How does a protein grip a surface where charged and amide side chains alternate with small nonpolar patches, and where some of the hydrogen-bonding partners are bare backbone? That is the problem posed by our target, a Dabb family protein from a Clostridiaceae bacterium. The site runs from a helix through a loop into a strand, and our binder is a nanobody. Every structure and binding outcome here comes from computation, with nothing measured.

Here is the target: MLKHIVLWTLKKSFSHEEKEQAMTKMIQKLGALPELIPFIREFDVVQNVNHDGRNMEIALISAFDSLEDLDRYAVHPDHKKVAEFISTVVETRAAIDYETN

And here is the starting nanobody: QVQLQESGGGLVQPGGSLRLSCAASGFILYIIYMGWFRQAPGKEREFVAASLIGVDYPNYADSVKGRFTISTDNAKNTVYLQMNSLNSGDTAVYYCAARVNFNVRGLTPSTFDYWGQGTQVTVSS

This is the structural model for those sequences.
């Protein structure tokens, strides 16, 4: 099992309302992917709730059978459309990919 | 919590049209599917139409394809069902439904998490 975890912050230039709108669109666009990409094993998109100022703002927690399937996901047309939208609203991105037994 | 409010049901003649609306409120950022199911007396609740909210991708039951159109107004968190060429087989209570669970697939009542109260659609001569 390969775990793929991504953390984002939204653009610093966004107002509070702009961040809320971008967050909603991002979560809903990512959330469509499990229906469109059947080899995704686990998929959760969550909003950070601790506003102490050091946390990232949104996370994807996902699982695939292999690095090969993660690569298939990365190049999937529906994922590419969502990634294109994400690039318009994101300030920073961090990711980790790791195996579980 | 998500709350769903339907409107637009009523009585219509065969061949007529109705437009249903469903507005979502509450924790709406996790809504990934919204759509409609219906239940005629003595029958199980059946899928009608649904849209993947983030990508505006519609799905229809075979029995309504070409007659019904689902659309969304994401700014208002609302989905619409335009029902044309109505016949007596379309008489039912129509329920708005929403999915917030990312890890289920399929378009059955069990894959939807929140439900409206229902609106009656009656097609009679």
């Amino acid at each position: 099992m390969l775990k793929h975890i991504v953390l984002w912050t939204l653009k610093k230039s966004f107002s509070h309302e702009e961040k809320e709108q971008a967050m909603t669109k991002m979560i809903q666009k990512l959330g469509a992917l499990p229906e469109l990409i059947p080899f995704i094993r686990e998929f959760d998109v969550v909003q950070n709730v601790n506003h102490d100022g050091r946390n990232m703002e949104i996370a994807l927690i996902s699982a695939f059978d292999s690095l090969e399937d993660l690569d298939r996901y990365a190049v999937h047309p529906d994922h590419k459309k969502v990634a294109e939208f994400i690039s318009t609203v994101v300030e920073t991105r961090a990711a980790i990919d790791y195996e579980t037994n | 919590q998500v709350q769903l409010q339907e409107s637009g049901g009523g009585l219509v003649q065969p061949g007529g049209s109705l437009r249903l609306s469903c507005a979502a409120s509450g924790f709406i950022l996790y809504i990934i599917y919204m759509g409609w199911f219906r239940q005629a007396p003595g029958k199980e609740r059946e899928f009608v139409a649904a849209s993947l909210i983030g990508v505006d991708y519609p799905n229809y039951a075979d029995s309504v394809k070409g007659r019904f159109t689902i659309s969304t107004d994401n700014a208002k968190n609302t989905v619409y069902l335009q029902m044309n060429s109505l016949n007596s087989g379309d008489t039912a209570v129509y329920y708005c439904a929403a999915r917030v669970n990312f890890n289920v697939r399929g378009l059955t009542p069990s894959t939807f998490d929140y439900w409206g109260q229902g609106t009656q659609v009656t097609v009679s001569s």

Residues are numbered sequentially along each chain, without an antibody scheme. The nanobody's CDR1 and CDR2 lie mainly against the target helix, while CDR3 reaches the loop and strand. Each mutant is compared with the parent sequence, meaning the best design so far.

We begin with Y33F and F102W, and the mutant ranks far worse. In the parent, binder Tyr33 rests against target Glu35, and binder Phe102 covers target Gly31, Phe43, Asp44 and Val45. The mutant has no reliable pose, so its contacts are unknown. Tryptophan may be too bulky for that patch, though Tyr33 also loses its hydroxyl.

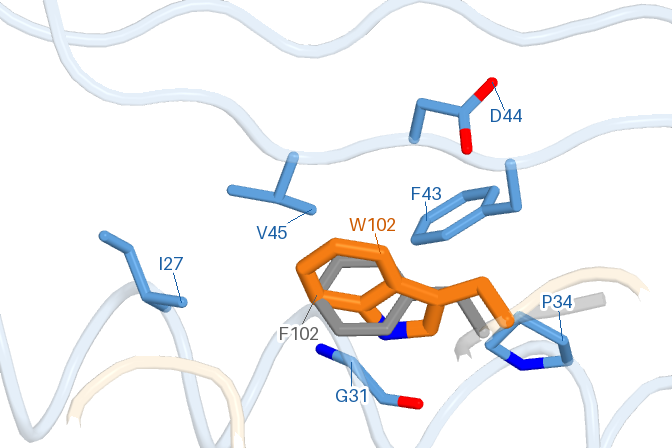
F102W beside target Gly31, Phe43, Asp44 and Val45, with the old side chain gray, the new one orange and target residues blue. Each close-up shows one of several predicted models, with close polar atoms joined by dashes; only those that persist from model to model count as bonds in the text.

With I32W, Y33K and N103T, predicted binding is sharply reduced. Binder Ile32 had sat against target Gly31, and binder Asn103 had hydrogen-bonded to target Asp44 and the Phe43 backbone. No dependable complex emerges. Tryptophan could crowd the helix, and threonine may be too short to reach the strand.

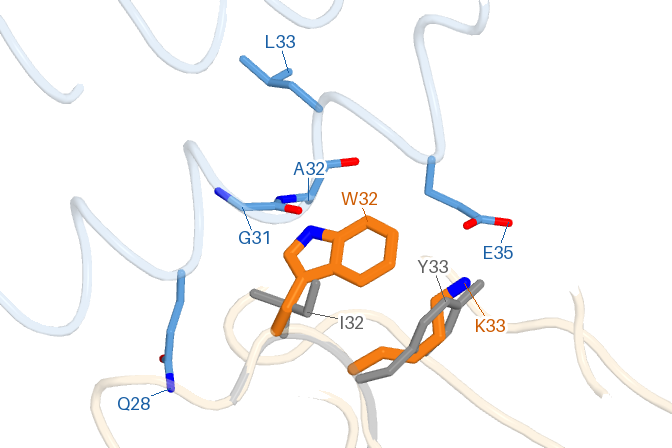
I32W and Y33K laid onto the parent's pose, near target Gly31, Ala32 and Glu35.

Pairing Y33H with F102E gives a much poorer predicted binder, with no convincing placement. Glutamate brings a negative charge beside target Asp44, where a nonpolar ring used to lie. Repulsion and the cost of shedding water are plausible penalties, though histidine's contribution can't be separated.

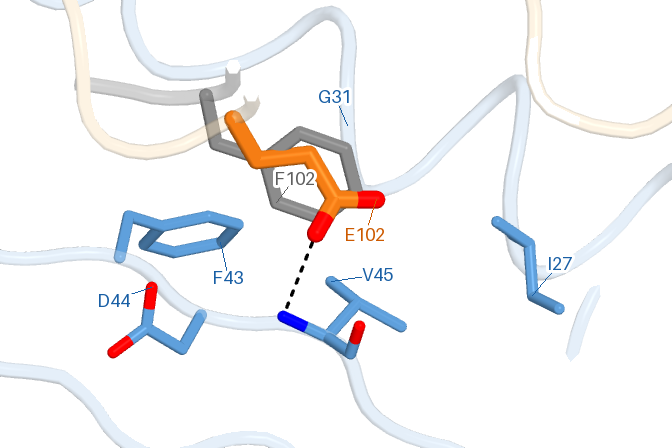
F102E with target Gly31, Phe43, Asp44 and Val45.

L29I with G106M is predicted to weaken binding greatly. Binder Leu29 had leaned on target Thr24 and Ile27, while binder Gly106 only grazed target Glu35. The new pose is uncertain. Glycine permits backbone shapes that other residues resist, so methionine might distort CDR3.

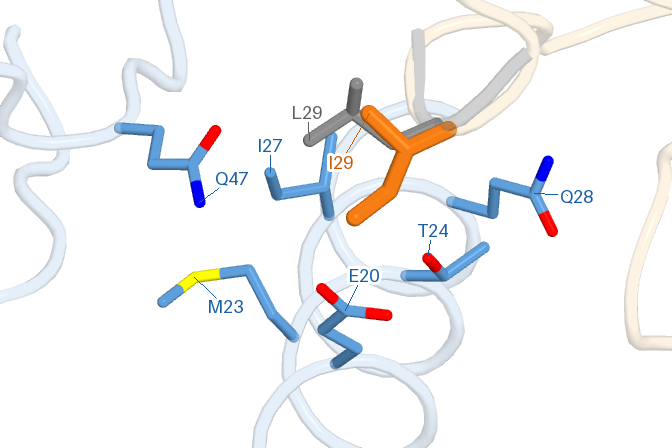
L29I laid onto the parent's pose, near target Thr24 and Ile27.

Next come I31N, Y33K and V55W, which together rank far below the parent. Binder Ile31 had used its backbone to hydrogen-bond to target Gln28, and binder Val55 had touched target Ala32. Asparagine could in principle keep a backbone bond, but tryptophan may not fit against the helix. Without a trustworthy pose, that remains a guess.

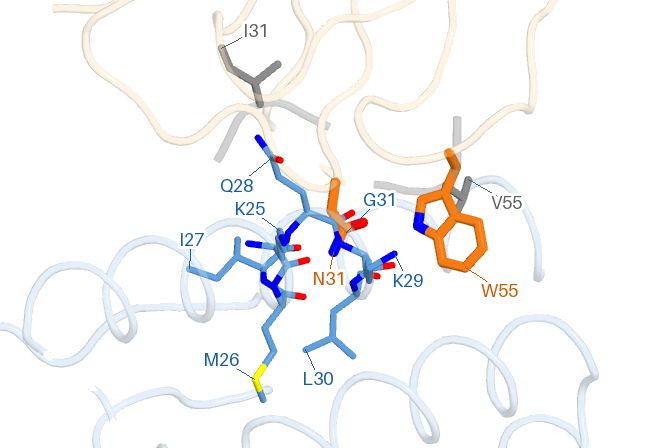
V55W and I31N laid onto the parent's pose, near target Ile27, Gln28, Lys29 and Gly31.

Predicted binding also falls steeply with I53D and V55L. Binder Ile53 had only brushed target Gln28, and leucine lengthens the side chain facing target Ala32. Added charge or added bulk could unsettle CDR2, but no firm pose is available to tell us which.

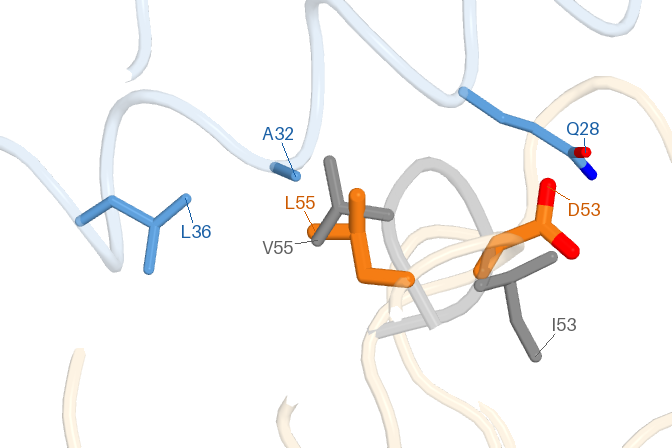
V55L and I53D laid onto the parent's pose, near target Gln28, Ala32 and Leu36.

The mutant carrying F102D and G106Y is a far poorer predicted binder. Aspartate again replaces a nonpolar ring with an acid near target Asp44, while tyrosine fills the space at the binder's glycine. Either could explain why no credible complex forms in the model.

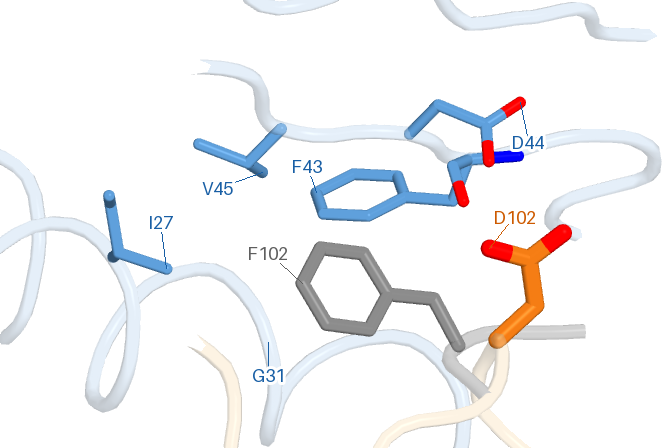
F102D laid onto the parent's pose, near target Phe43, Asp44 and Val45.

G54Y, F102L and R105K together rank much worse, again without a settled pose. Binder Gly54 had made a backbone hydrogen bond to target Lys29, and binder Arg105 had bonded to the backbone of target Pro34, Pro38 and Ile40. Lysine keeps the charge but lacks arginine's broad, flat array of donors. That is one possible cause, alongside the altered shapes at 54 and 102.

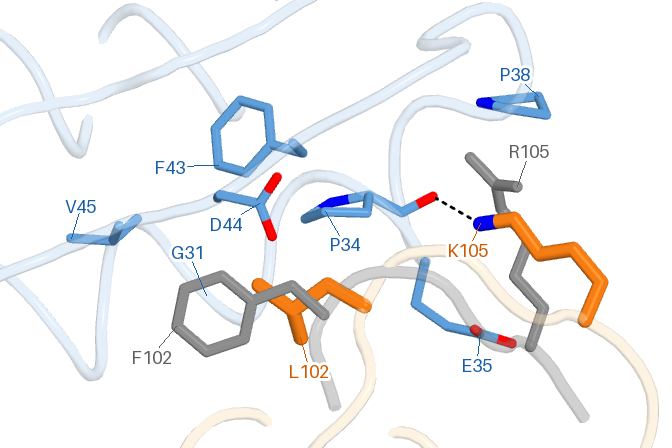
F102L and R105K with target Pro34, Pro38, Phe43 and Val45.

For Y30S with Y33R, predicted binding is greatly reduced. Binder Tyr30 had lain on target Ile27 and hydrogen-bonded to the Gln47 backbone, and serine probably reaches neither. Arginine near target Glu35 sounds attractive, yet the pair yields no reliable pose.

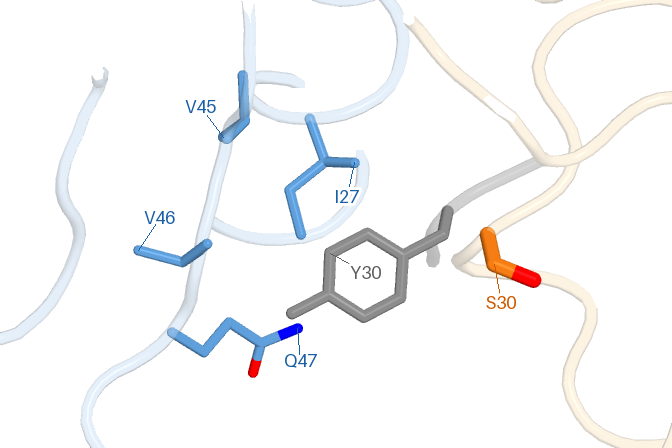
Y30S with target Ile27, Val45, Val46 and Gln47.

The replacements I28N, L29H and N103F are predicted to weaken binding severely. Binder Ile28 had bonded to target Gln28 through its backbone, and binder Leu29 had supplied nonpolar contact. The clearest chemical loss is at 103, since phenylalanine's ring cannot make asparagine's hydrogen bonds to the target strand. With the pose unresolved, we can't apportion the damage.

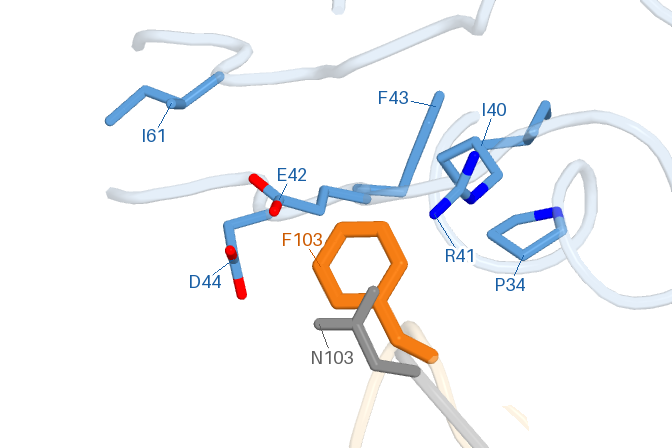
N103F laid onto the parent's pose, near target Glu42, Phe43 and Asp44.

Now take Y33F with F102M, which is a better predicted binder. Binder Phe33 still meets target Glu35, and binder Met102 covers the same target residues as before, Gly31, Phe43, Asp44 and Val45. The contacts alone therefore don't explain the gain. But our first mutant differs from this one only at 102, so methionine is clearly preferred to tryptophan there, perhaps because a flexible, unbranched chain adapts to the patch. Both replacements enter the parent sequence.

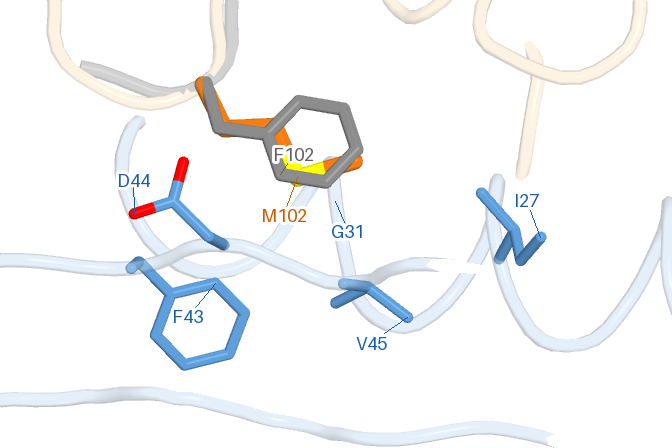
F102M with target Gly31, Phe43, Asp44 and Val45.

On that background, L29V, L52M and N103R rank far worse. Binder Leu29 had by now been touching target Met23, Thr24, Ile27 and Gln47, and valine keeps only Thr24. Binder Met52 retains leucine's contacts with target Ala32, Glu35 and Leu36. Binder Arg103 forms a salt bridge with target Asp44 but gives up the hydrogen bond to the Phe43 backbone. A charge pair may be a poor substitute for asparagine's close fit, although the replacements aren't tested separately.

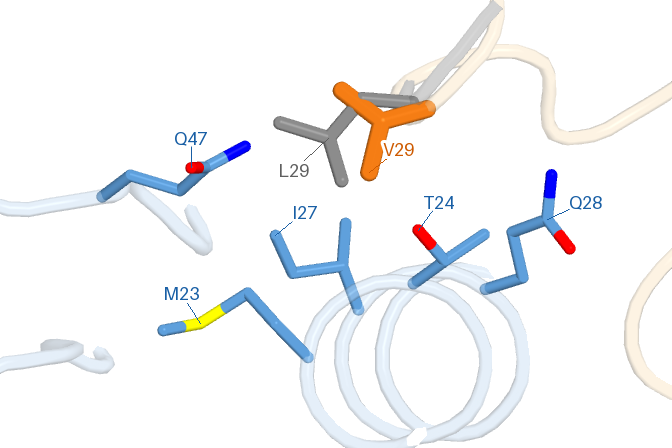
L29V with target Met23, Thr24, Ile27 and Gln47.

With L29S, L52G and G54A, predicted binding is improved. Binder Ser29 trades leucine's broad contact for a hydrogen bond and packing with target Thr24, so bulk at 29 appears dispensable. Binder Gly52 no longer touches the target steadily, while binder Ala54 keeps the backbone bond to target Lys29 and adds contact with Gln28.

The neighbours respond too. Binder Ile32 gains target Ile27 and Ala32, and binder Phe33 gains target Ala32, although binder Tyr30 loses a contact with target Val46. Trimming the leucines may let the loops settle closer to the helix. The credit belongs to the whole set, which we carry into the parent sequence.

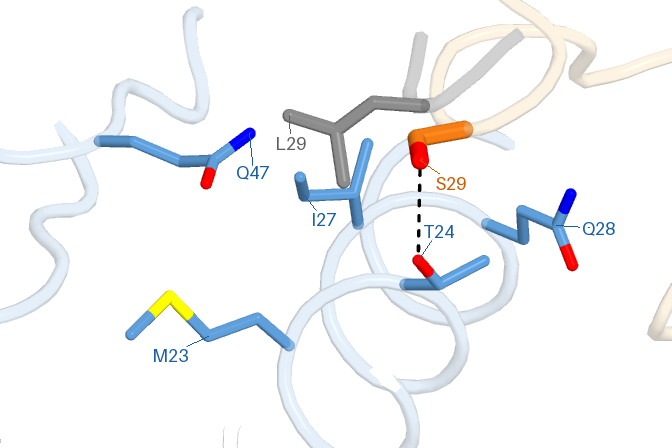
L29S with target Met23, Thr24, Ile27 and Gln47.

Y30S with L107T makes a poorer predicted binder. Binder Ser30 loses the ring's contact with target Ile27, and the neighbouring Ser29 loses its hydrogen bond to target Thr24. Binder Thr107 drops leucine's marginal contact with target Glu35. Binder Arg105 picks up contact with that glutamate, apparently without compensating.

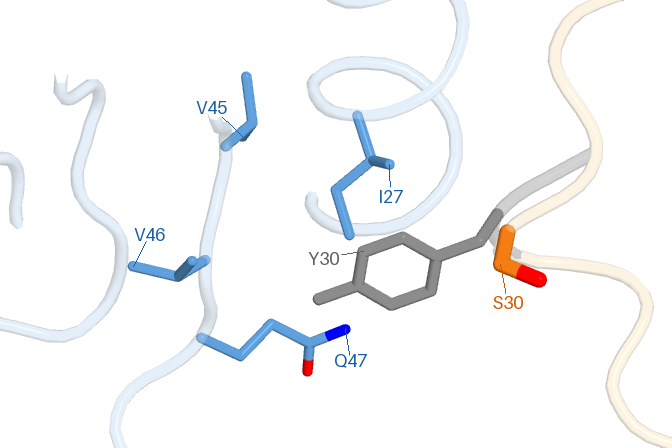
Y30S with target Ile27 and Gln47.

Combining Y30S, V104A and T108S also ranks worse. Binder position 104 still just skims target Glu35, and 108 has no steady contact before or after. CDR1 again loses its packing on target Ile27 and its bond to Thr24, and binder Arg105 slips off the ring of target Pro38.

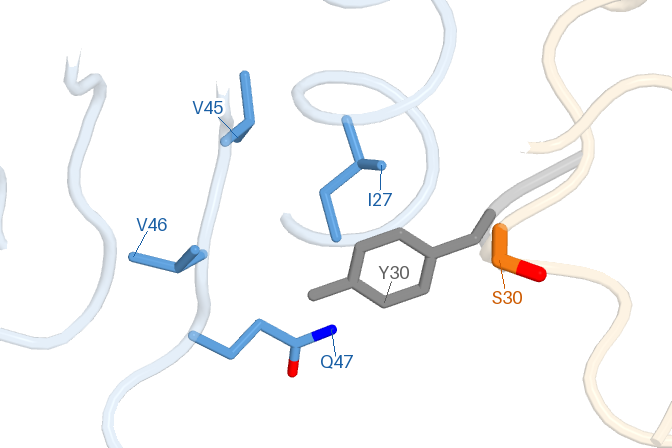
Y30S near target Ile27, Val45 and Val46.

Y30S and T108S alone are predicted to weaken binding as well. The same CDR1 contacts disappear, so V104A isn't needed for the decline. Since binder position 108 makes no lasting contact, suspicion falls on the missing tyrosine.

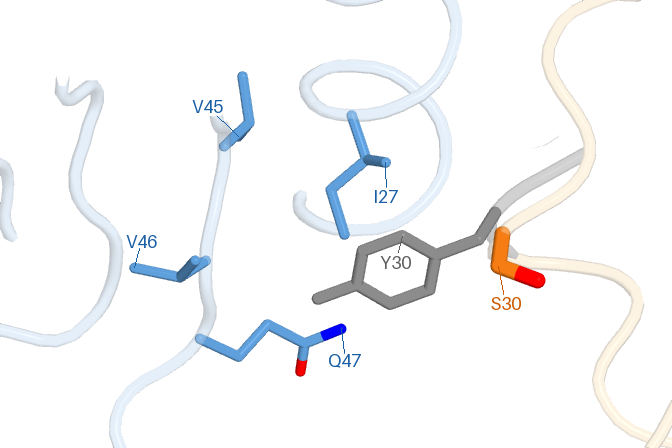
Y30S beside target Ile27, Val46 and Gln47.

When Y30S accompanies V104A and L107T, predicted binding is reduced. Along with the familiar losses at target Ile27 and Thr24, binder Ile28 loses its backbone bond to target Gln28, and binder Arg105 its bond to the target's Pro38 backbone. The recurring pattern suggests that the tyrosine ring helps hold CDR1 in position.

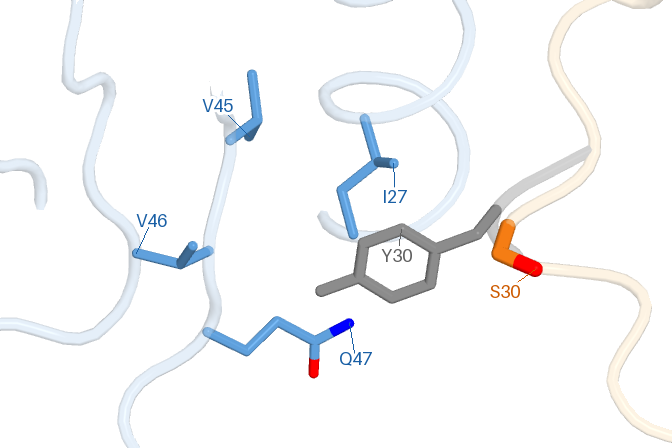
Y30S shown against target Ile27, Val45 and Gln47.

R105Y with G106H ranks far below the parent and has no dependable pose. Binder Arg105 had packed against target Pro34 and Pro38 while bonding to their backbone and that of Ile40. Binder Gly106 had come to make its own backbone bond to target Glu35. Tyrosine can't reproduce arginine's spread of donors, and histidine may strain the loop.

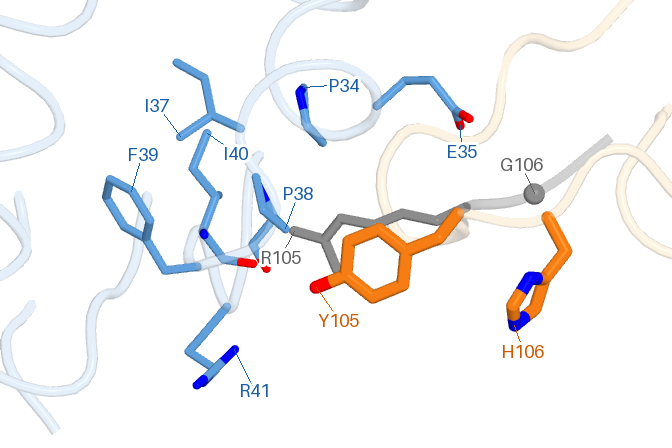
R105Y and G106H laid onto the parent's pose, near target Pro34, Glu35, Pro38 and Ile40.

With V104A and T108S, predicted binding is essentially unchanged, and we keep the parent. Neither binder position makes substantial contact, and binder Arg105 loses its packing on target Pro38 at no evident cost. Adding just Y30S to this pair gave a poorer predicted binder earlier, which isolates Tyr30 as important.

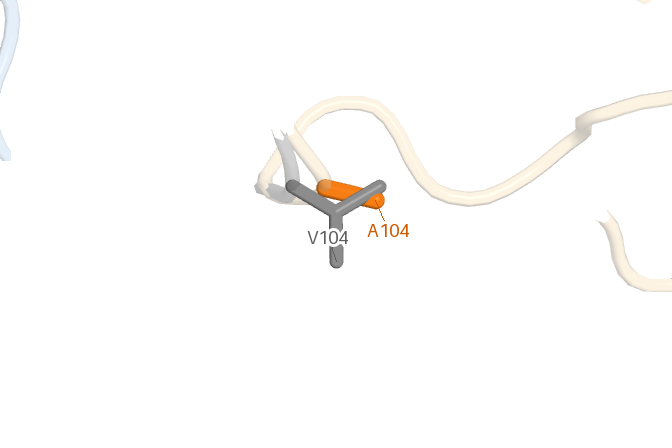
V104A, with no target residue close enough to be drawn.

The best design overall thus carries L29S, Y33F, L52G, G54A and F102M. It ranks far better than the start, and its interface is predicted with confidence.

Its sequence is: QVQLQESGGGLVQPGGSLRLSCAASGFISYIIFMGWFRQAPGKEREFVAASGIAVDYPNYADSVKGRFTISTDNAKNTVYLQMNSLNSGDTAVYYCAARVNMNVRGLTPSTFDYWGQGTQVTVSS

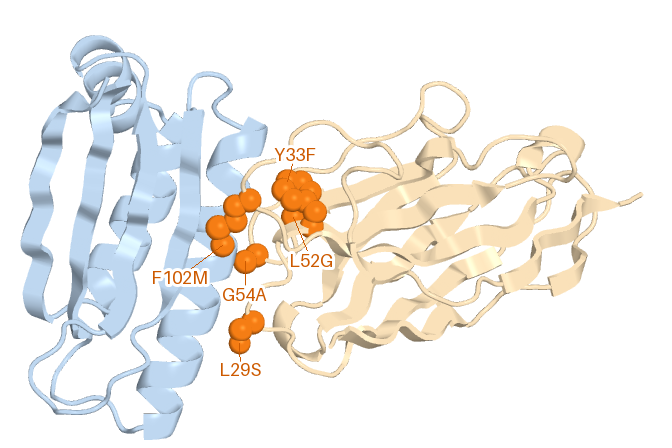
The final complex, with the target pale blue, the binder pale orange and side chains that differ from the start as orange spheres.

So what does this target want? Along the helix, the predictions favor an aromatic ring at binder position 30 against target Ile27, with the nonpolar Ile32 and Phe33 around target Gly31, Ala32 and Glu35. They favor small residues at binder positions 29, 52 and 54, taken as a set, with backbone hydrogen bonds to target Gln28 and Lys29. Binder Arg99, never varied, supplies a salt bridge to target Glu35.

At the strand and loop, they favor flexible, nonpolar methionine at binder position 102, asparagine at 103 for target Asp44 and the Phe43 backbone, arginine at 105 for the backbone of target Pro34, Pro38 and Ile40, and glycine at 106. Binder positions 104 and 108 tolerate smaller side chains.

The clearest things to avoid are serine at binder position 30 and tryptophan at 102. Acids at 102, bulk at 55 or 106, basic residues at 33, and replacing Asn103 or Arg105 also accompany much weaker predicted binding, though always in combination with other changes.